Student: The target is Gar1, an H/ACA RNA-protein complex component from Methanococcaceae, with this sequence: MGVIILKKVKLLHRTPKGKLIGITSVQPQINSFVFFKDGKKKIGKIYDIFGPANKPYVKIIPLNDSTAESALKSQEAYISNEDKKRRNKRDSGKRFGKK

The starting minibinder has 83 residues: SLKIIKKGPNITINLYRYAGVIERAFKREGYDLEKLEVLRDPNAPPGEDRYIARGYESPNTYIEMPEEEFWPEVVEYLRKYDQ

In silico complex, binder last:
């Protein structure tokens, strides 16, 4: 059994289309969930990742506008550091290329 | 031509979406570019993937902007302009 380790995402602002922009220290997977501090209540999903490999920015699609505003007010969000991977049995979850 | 090379399966960038933002950052510093490249920094420390933007004012003349300077421009752009 693994211990759930949460990595903090600092939320910066919203985009005009309602997405959240944040910065963190780990590279999450596209479509993985983002949580409030309790590690259970969902904020949304990782939509895009850009910026430095060791300090990536993230674009998050929130579940709804109210949730996004609550998360932005605290300026904090949390991602599971590989904890969901034990259920999926995937490789490191790394991705390549562009679209 | 614009290129981005990333290490790591979790980092994806649509360079064409943000090329104009980076070009505008060069223009703010007084450089009118005819070509922009974003590439892995050849001088990056071992084990680090870092990117630089090369702004070409002519085929043989370029200025470099480290990623620490151009990514914040992308973030600020996304505050006001995103689909």
């Amino acid at each position: 059994m693994g211990v759930i380790i949460l990595k903090k995402v600092k939320l910066l602002h919203r985009t005009p289309k309602g997405k959240l922009i944040g910065i963190t220290s780990v590279q999450p997977q596209i479509n993985s969930f983002v949580f409030f501090k309790d590690g259970k209540k969902k904020i949304g999903k990782i939509y895009d990742i850009f910026g430095p490999a060791n300090k990536p920015y993230v674009k998050i699609i929130p579940l709804n506008d109210s949730t996004a505003e609550s998360a932005l007010k605290s300026q904090e969000a949390y991602i599971s550091n590989e904890d969901k991977k034990r259920r999926n049995k995937r490789d490191s979850g790394k991705r390549f290329g562009k679209k | 031509s614009l290129k981005i090379i990333k290490k790591g399966p979790n980092i994806t960038i649509n360079l064409y979406r943000y090329a104009g933002v980076i070009e505008r950052a060069f223009k703010r510093e007084g450089y009118d570019l005819e070509k922009l490249e974003v590439l892995r920094d050849p001088n990056a420390p071992p084990g680090e993937d870092r990117y630089i933007a090369r702004g070409y004012e002519s085929p043989n003349t370029y200025i470099e902007m480290p990623e620490e300077e151009f990514w914040p421009e992308v973030v600020e752009y996304l505050r006001k302009y995103d689909q």

How does it sit on Gar1?

Tutor: It has no reliable placement. All structures and binding effects here are computed, and none is measured.

Student: That leaves no contacts to assign to Glu67 or Leu78, in the binder's second helix. What is the binding consequence of Glu67Tyr/Leu78Gly?

Tutor: Reduced predicted binding, with the placement still uncertain. Glycine may loosen the helix, but the replacements cannot be judged separately. The starting sequence remains the template, meaning the best design so far.

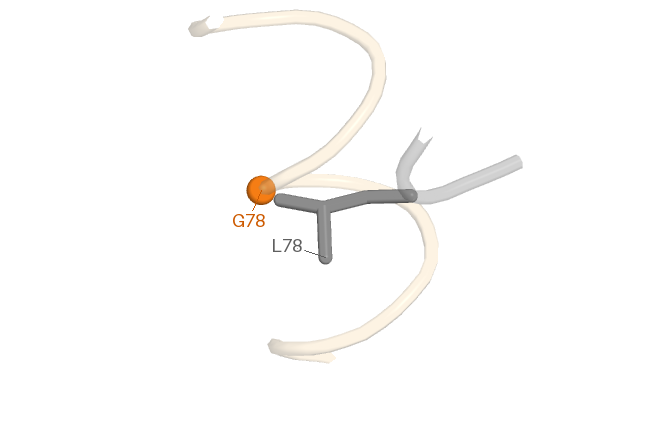
Leu78Gly is shown with the old binder laid onto the new pose, old side chain gray and new orange; target residues, otherwise blue, are too distant to appear. Throughout, dashed lines are the polar contacts of just the one model drawn; the description keeps to bonds found in a majority of the models.

Student: Binder Pro9 lies in a loop, with no defined partner. In which direction does Pro9Ala push binding?

Tutor: Nowhere much; the prediction stays put. Alanine should free the backbone, but no convincing pose emerges, and the template keeps proline.

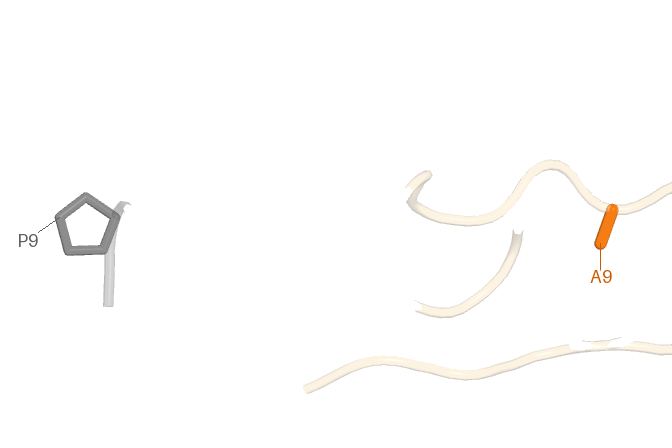
Pro9Ala is shown with the old binder overlaid on the new pose and no target residue nearby.

Student: Lys80, in the binder's second helix, also lacks assignable contacts. Does Lys80Pro cost us anything?

Tutor: Yes, predicted binding falls, and the pose stays unresolved. Proline lacks the backbone hydrogen that a helix uses for bonding, so it probably disturbs this stretch. Lysine stays.

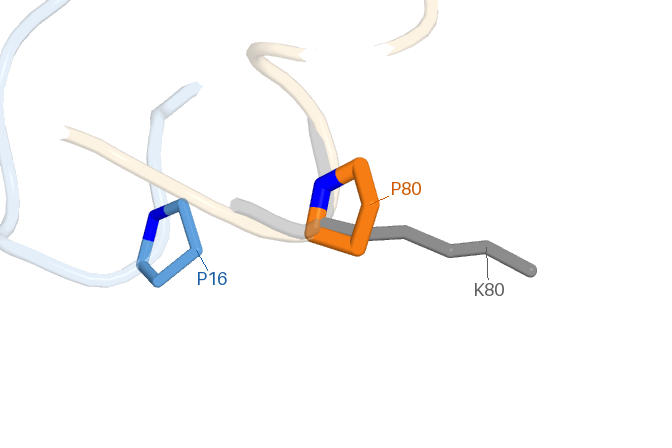
Lys80Pro is shown with target Pro16.

Student: Binder loop residues Lys6 and Asp49 have no established partners either. Which way, if any, does binding move with Lys6His/Asp49His?

Tutor: No real change is predicted. Trading these charges for mostly neutral rings leaves the placement unsettled, and neither replacement is kept.

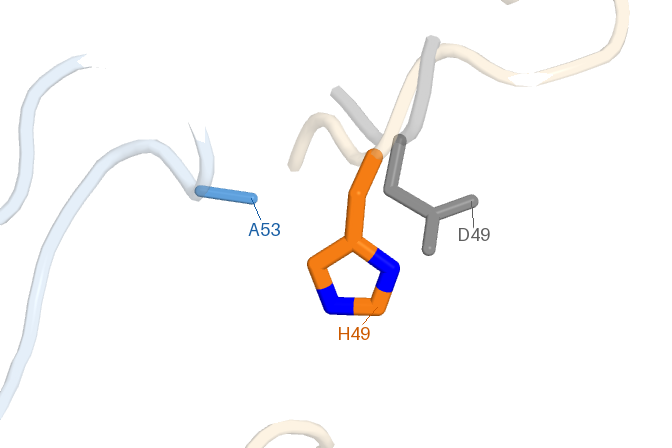
Asp49His is shown with target Ala53.

Student: How does Ile11Ala/Pro72Arg stack up against the template? Binder Ile11 is in a loop and Pro72 in the second helix, neither with known contacts.

Tutor: Far ahead in predicted binding, and it becomes the template. The binder now has a defined pose: its Ala11 forms a backbone-to-backbone hydrogen bond with target Ala53, while its Arg72 grazes target Tyr57. Removing proline may steady the helix, and a smaller side chain may let the loop approach, but neither replacement can take the credit alone.

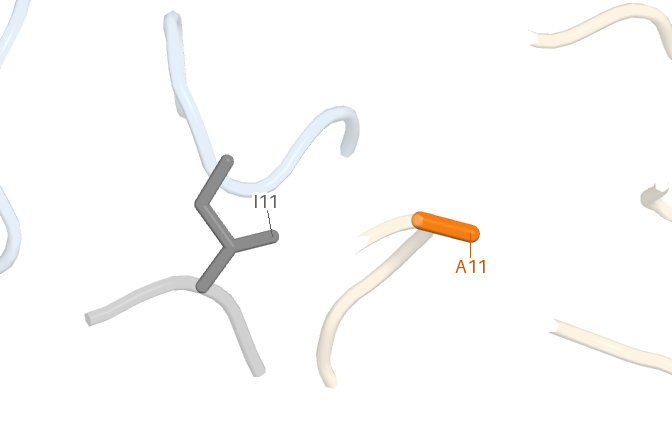
Ile11Ala is shown with the old binder superposed on the new pose and no target residue within drawing range.

Student: Glu29, in the binder's first helix, makes no lasting contact with Gar1. How would you summarise Glu29Lys?

Tutor: Enhanced binding is predicted, so the template takes it on. The lysine also stays off the target. Elsewhere, binder Thr12 goes from resting against target Gly51 to hydrogen bonding with its backbone, and binder Ile13 gains contact with target Pro56. The charge reversal presumably acts indirectly.

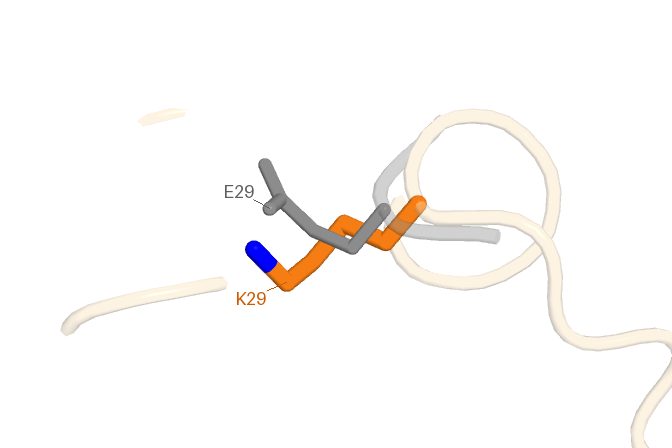
Glu29Lys is shown with no target residue close enough to draw.

Student: Binder Ile13 nestles among target Gln27, Ile49, Phe50, Ala53 and Pro56, and pairs its backbone with Gly51. Binder Arg72 only brushes target Tyr57. Where does Ile13His/Arg72Val push binding?

Tutor: Sharply downward in the prediction, so the template stands. His13 finds no stable partner, and Val72 remains marginal. The binder loses hydrogen bonds from Ala11, Thr12 and Tyr18, although its Val74 and Val75 gain contact with target Phe50 and Ile21, respectively. The loop seems to disengage, but the drop cannot be pinned on either replacement.

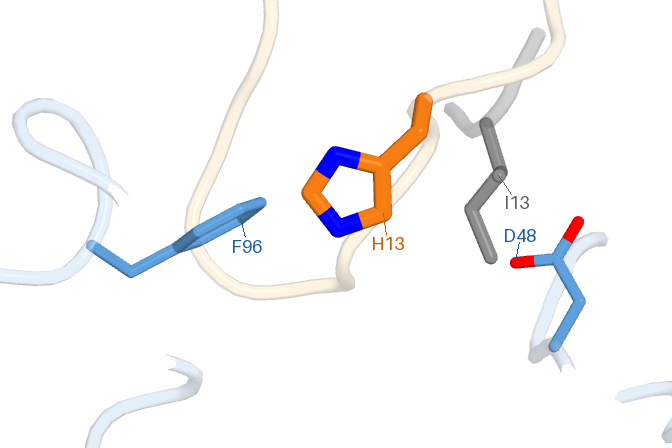
Ile13His is shown with target Asp48 and Phe96, the old binder laid onto the new pose.

Student: Binder Leu78 now rests against target Phe50. Is there a cost to Leu78Asp?

Tutor: Yes, a large predicted loss, and the design no longer has a dependable pose. A charged carboxylate is probably a poor substitute for leucine against an aromatic ring, and aspartate also suits helices less well. Leucine stays.

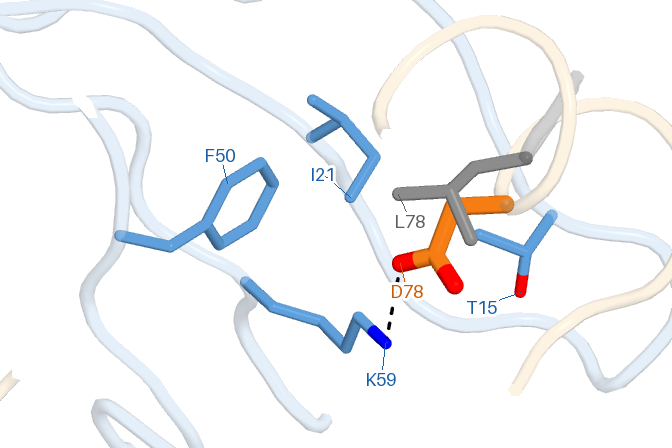
Leu78Asp is shown with target Thr15, Ile21, Phe50 and Lys59.

Student: Tyr18, in the binder's first helix, hydrogen bonds to target Asp48 and lies against both it and Phe50. What direction does binding take with Tyr18Arg?

Tutor: Downward: predicted binding deteriorates greatly. Arginine touches Asp48 and forms a salt bridge with it, but gives up Phe50. The hydrogen bonds from binder Ala11 and Thr12 go too, as does Ile13's contact with target Gln27. Charge pairing apparently cannot replace the ring's fit, so tyrosine stays.

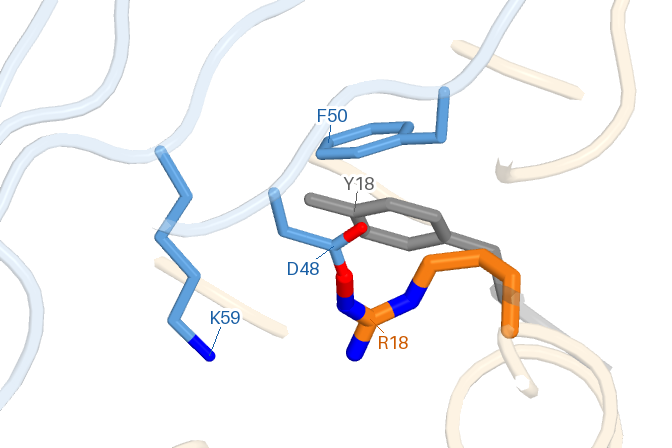
Tyr18Arg is shown with target Asp48, Phe50 and Lys59, the old binder overlaid on the new pose.

Student: Binder Ile13 still has its backbone bond to target Gly51 and its contacts around Phe50. How does Ile13Asn compare with the template?

Tutor: Roughly level in the prediction, and it is not adopted. Asn13 has no persistent contact, and binder Ala11 and Thr12 lose their hydrogen bonds to the target. The contacts do not explain why this costs so little, which cautions against calling isoleucine essential.

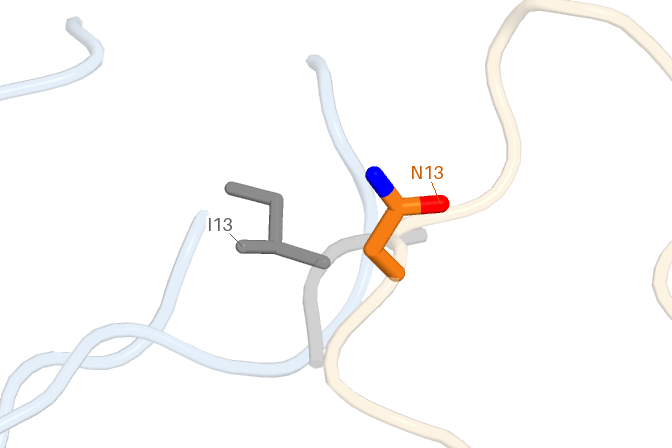
Ile13Asn is shown with the old binder superposed on the new pose and no target residue nearby.

Student: Arg79, in the binder's second helix, leans on target His13. What does Arg79Tyr mean for binding?

Tutor: Greatly reduced binding is predicted, so arginine stays. Tyrosine still meets His13, but binder Val75 loses both its packing and its backbone hydrogen bond with that residue. The rigid ring may displace the histidine from its seat against the helix.

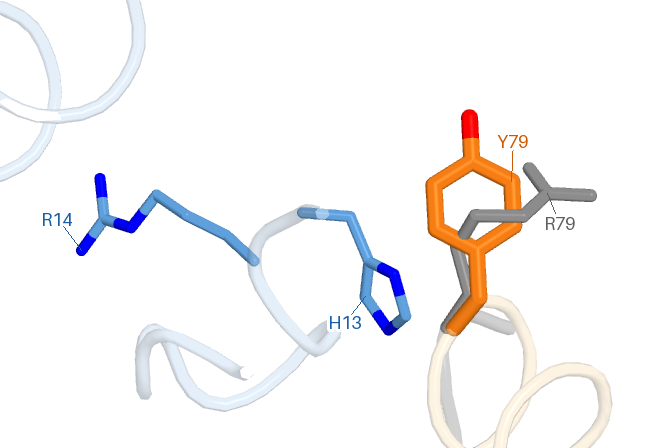
Arg79Tyr is shown with target His13 and Arg14.

Student: Back at binder Tyr18, which spans target Asp48 and Phe50, which way does Tyr18Leu push binding?

Tutor: Downward, by the prediction, and the template is unchanged. Leucine only skims Asp48. Binder Ala11 and Thr12 lose their hydrogen bonds, and Ile13 leaves target Ile49. Together with the arginine design, this suggests that the site prefers an aromatic ring and a hydrogen bond donor in one side chain.

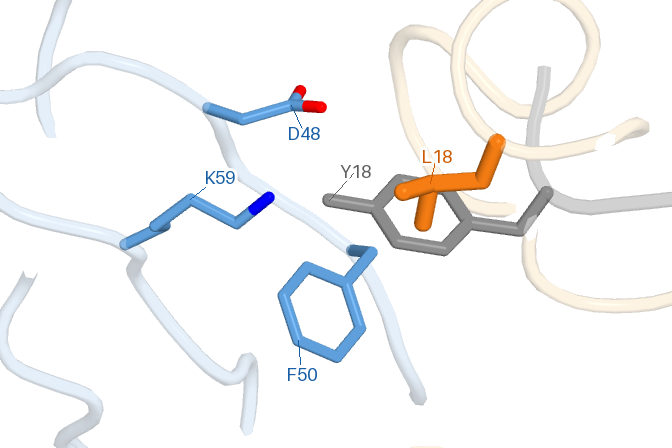
Tyr18Leu is shown with target Asp48, Phe50 and Lys59.

Student: Binder loop residue Asn14 hydrogen bonds to target Asp48 and the Ile49 backbone, and touches Phe50. Do we pay anything for Asn14His?

Tutor: Yes, modelled binding weakens. Histidine keeps those hydrogen bonds but lies against Ile49 instead of Phe50, while binder Thr12 trades its bond to target Gly51 for simple contact. The larger ring may nudge the loop out of position. Asparagine stays.

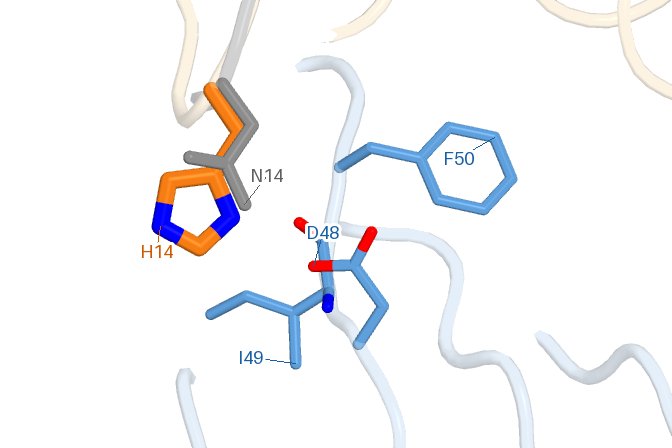
Asn14His is shown with target Asp48, Ile49 and Phe50.

Student: Glu67, in the binder's second helix, now sits against target Pro52. Does Glu67Leu move binding in either direction?

Tutor: Upward: predicted binding improves, and this design becomes the template. Leucine meets the same proline. A hydrocarbon side chain likely suits that nonpolar ring better, and avoids the cost of drawing a charge away from water.

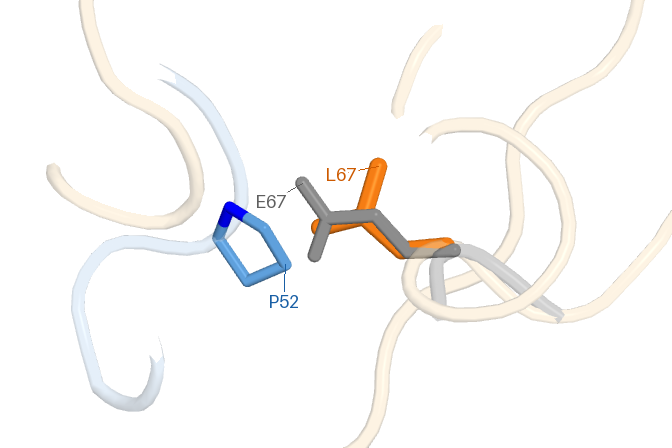
Glu67Leu is shown with target Pro52, the old binder laid onto the new pose.

Student: Binder Asn14 bonds to target Asp48 and Ile49. Asp82, in the binder's tail, touches target Thr15 and forms a salt bridge with Lys59. Where does Asn14Asp/Asp82Glu stand against the template?

Tutor: Far behind in predicted binding, so neither is kept. Asp14 puts a negative charge beside target Asp48. Glu82 lacks the salt bridge and only grazes target Thr15 and Pro16, though binder Gln83 gains a backbone hydrogen bond to Thr15. Repulsion and the lost charge pair could both contribute.

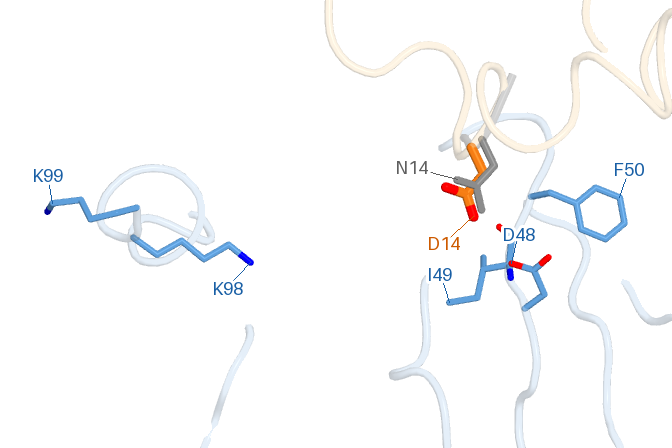
Asn14Asp is shown with target Asp48, Ile49, Phe50, Lys98 and Lys99.

Student: Binder Thr12 bonds to the backbone of target Gly51, and binder Arg72 just reaches target Tyr57. What is the consequence of Thr12Val/Arg72Ala?

Tutor: Essentially unaltered predicted binding, so the template stands. Valine, lacking a hydroxyl, simply rests on Gly51, and alanine still brushes Tyr57. Unless the effects cancel, neither the hydroxyl nor the long charged side chain seems to add much.

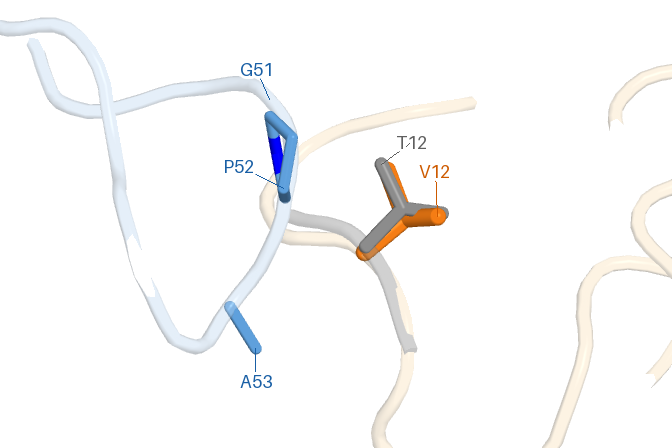
Thr12Val is shown with target Gly51, Pro52 and Ala53.

Student: In the binder's second helix, Glu68 lightly contacts target Pro52 and Tyr57. Binder Val75 fits against target His13, Phe50 and Tyr57, with a backbone hydrogen bond to His13. In which direction does Glu68Lys/Val75Phe push binding?

Tutor: Steeply downward in the prediction, with no trustworthy pose left. Phenylalanine may be too large for valine's niche, though the charge reversal could also matter. Neither is carried forward.

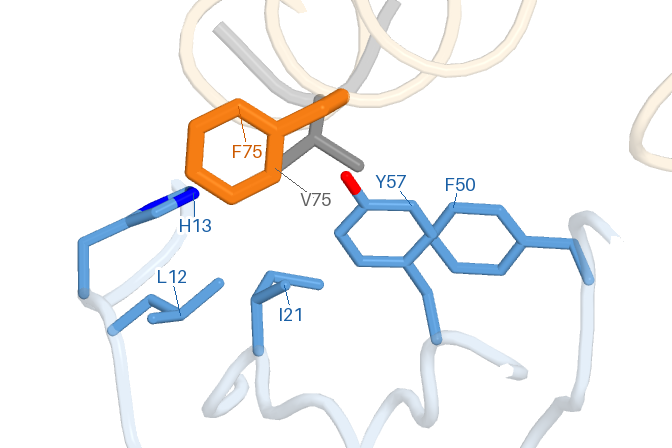
Val75Phe is shown with target Leu12, His13, Ile21, Phe50 and Tyr57.

Student: Which design is best overall?

Tutor: The one carrying Ile11Ala/Glu29Lys/Glu67Leu/Pro72Arg. It has a confidently modelled interface and far better predicted binding than the start. Its sequence is: SLKIIKKGPNATINLYRYAGVIERAFKRKGYDLEKLEVLRDPNAPPGEDRYIARGYESPNTYIEMPLEEFWREVVEYLRKYDQ

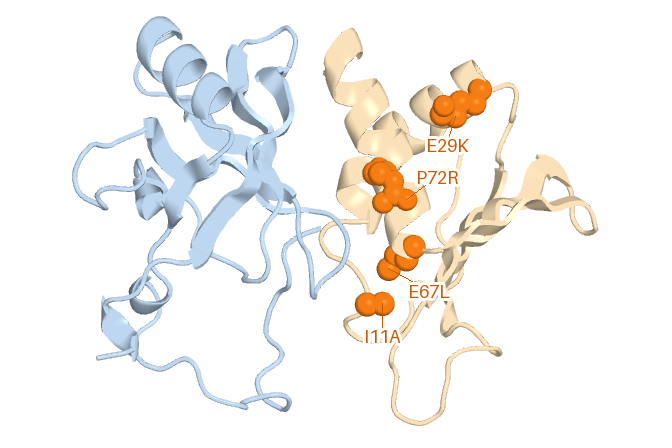
The whole final complex is shown with Gar1 pale blue, the binder pale orange and the side chains that differ from the start as orange spheres.

Student: So what does Gar1 want from a binder?

Tutor: The predictions favor nonpolar cover for target Phe50, Pro52 and Tyr57. The binder's second helix supplies it through Leu67 on the proline, Trp71 across the patch, compact Val75 against the aromatic rings, and Leu78 on Phe50. Beside these, flexible Arg79 is preferred to tyrosine against target His13.

Around target Asp48, they favor hydrogen bond donors that also reach Phe50, namely binder Asn14 and Tyr18. The modelled interface adds salt bridges from binder Arg17 to target Asp48 and from binder Asp82 to target Lys59, although neither is tested alone, nor is Trp71. Binder residues 11 to 13 run along target Gly51 to Ala53 with backbone hydrogen bonds, yet tolerate some replacements. Alanine at binder position 11 with no proline at 72 is favored as a combination, and lysine is favored at 29, away from the interface.

The predictions argue against aspartate at binder position 78, proline at 80, histidine at 14, and arginine or leucine at 18. Less certainly, since the evidence comes from paired replacements, they also discourage extra bulk at 75 and a negative charge facing target Asp48.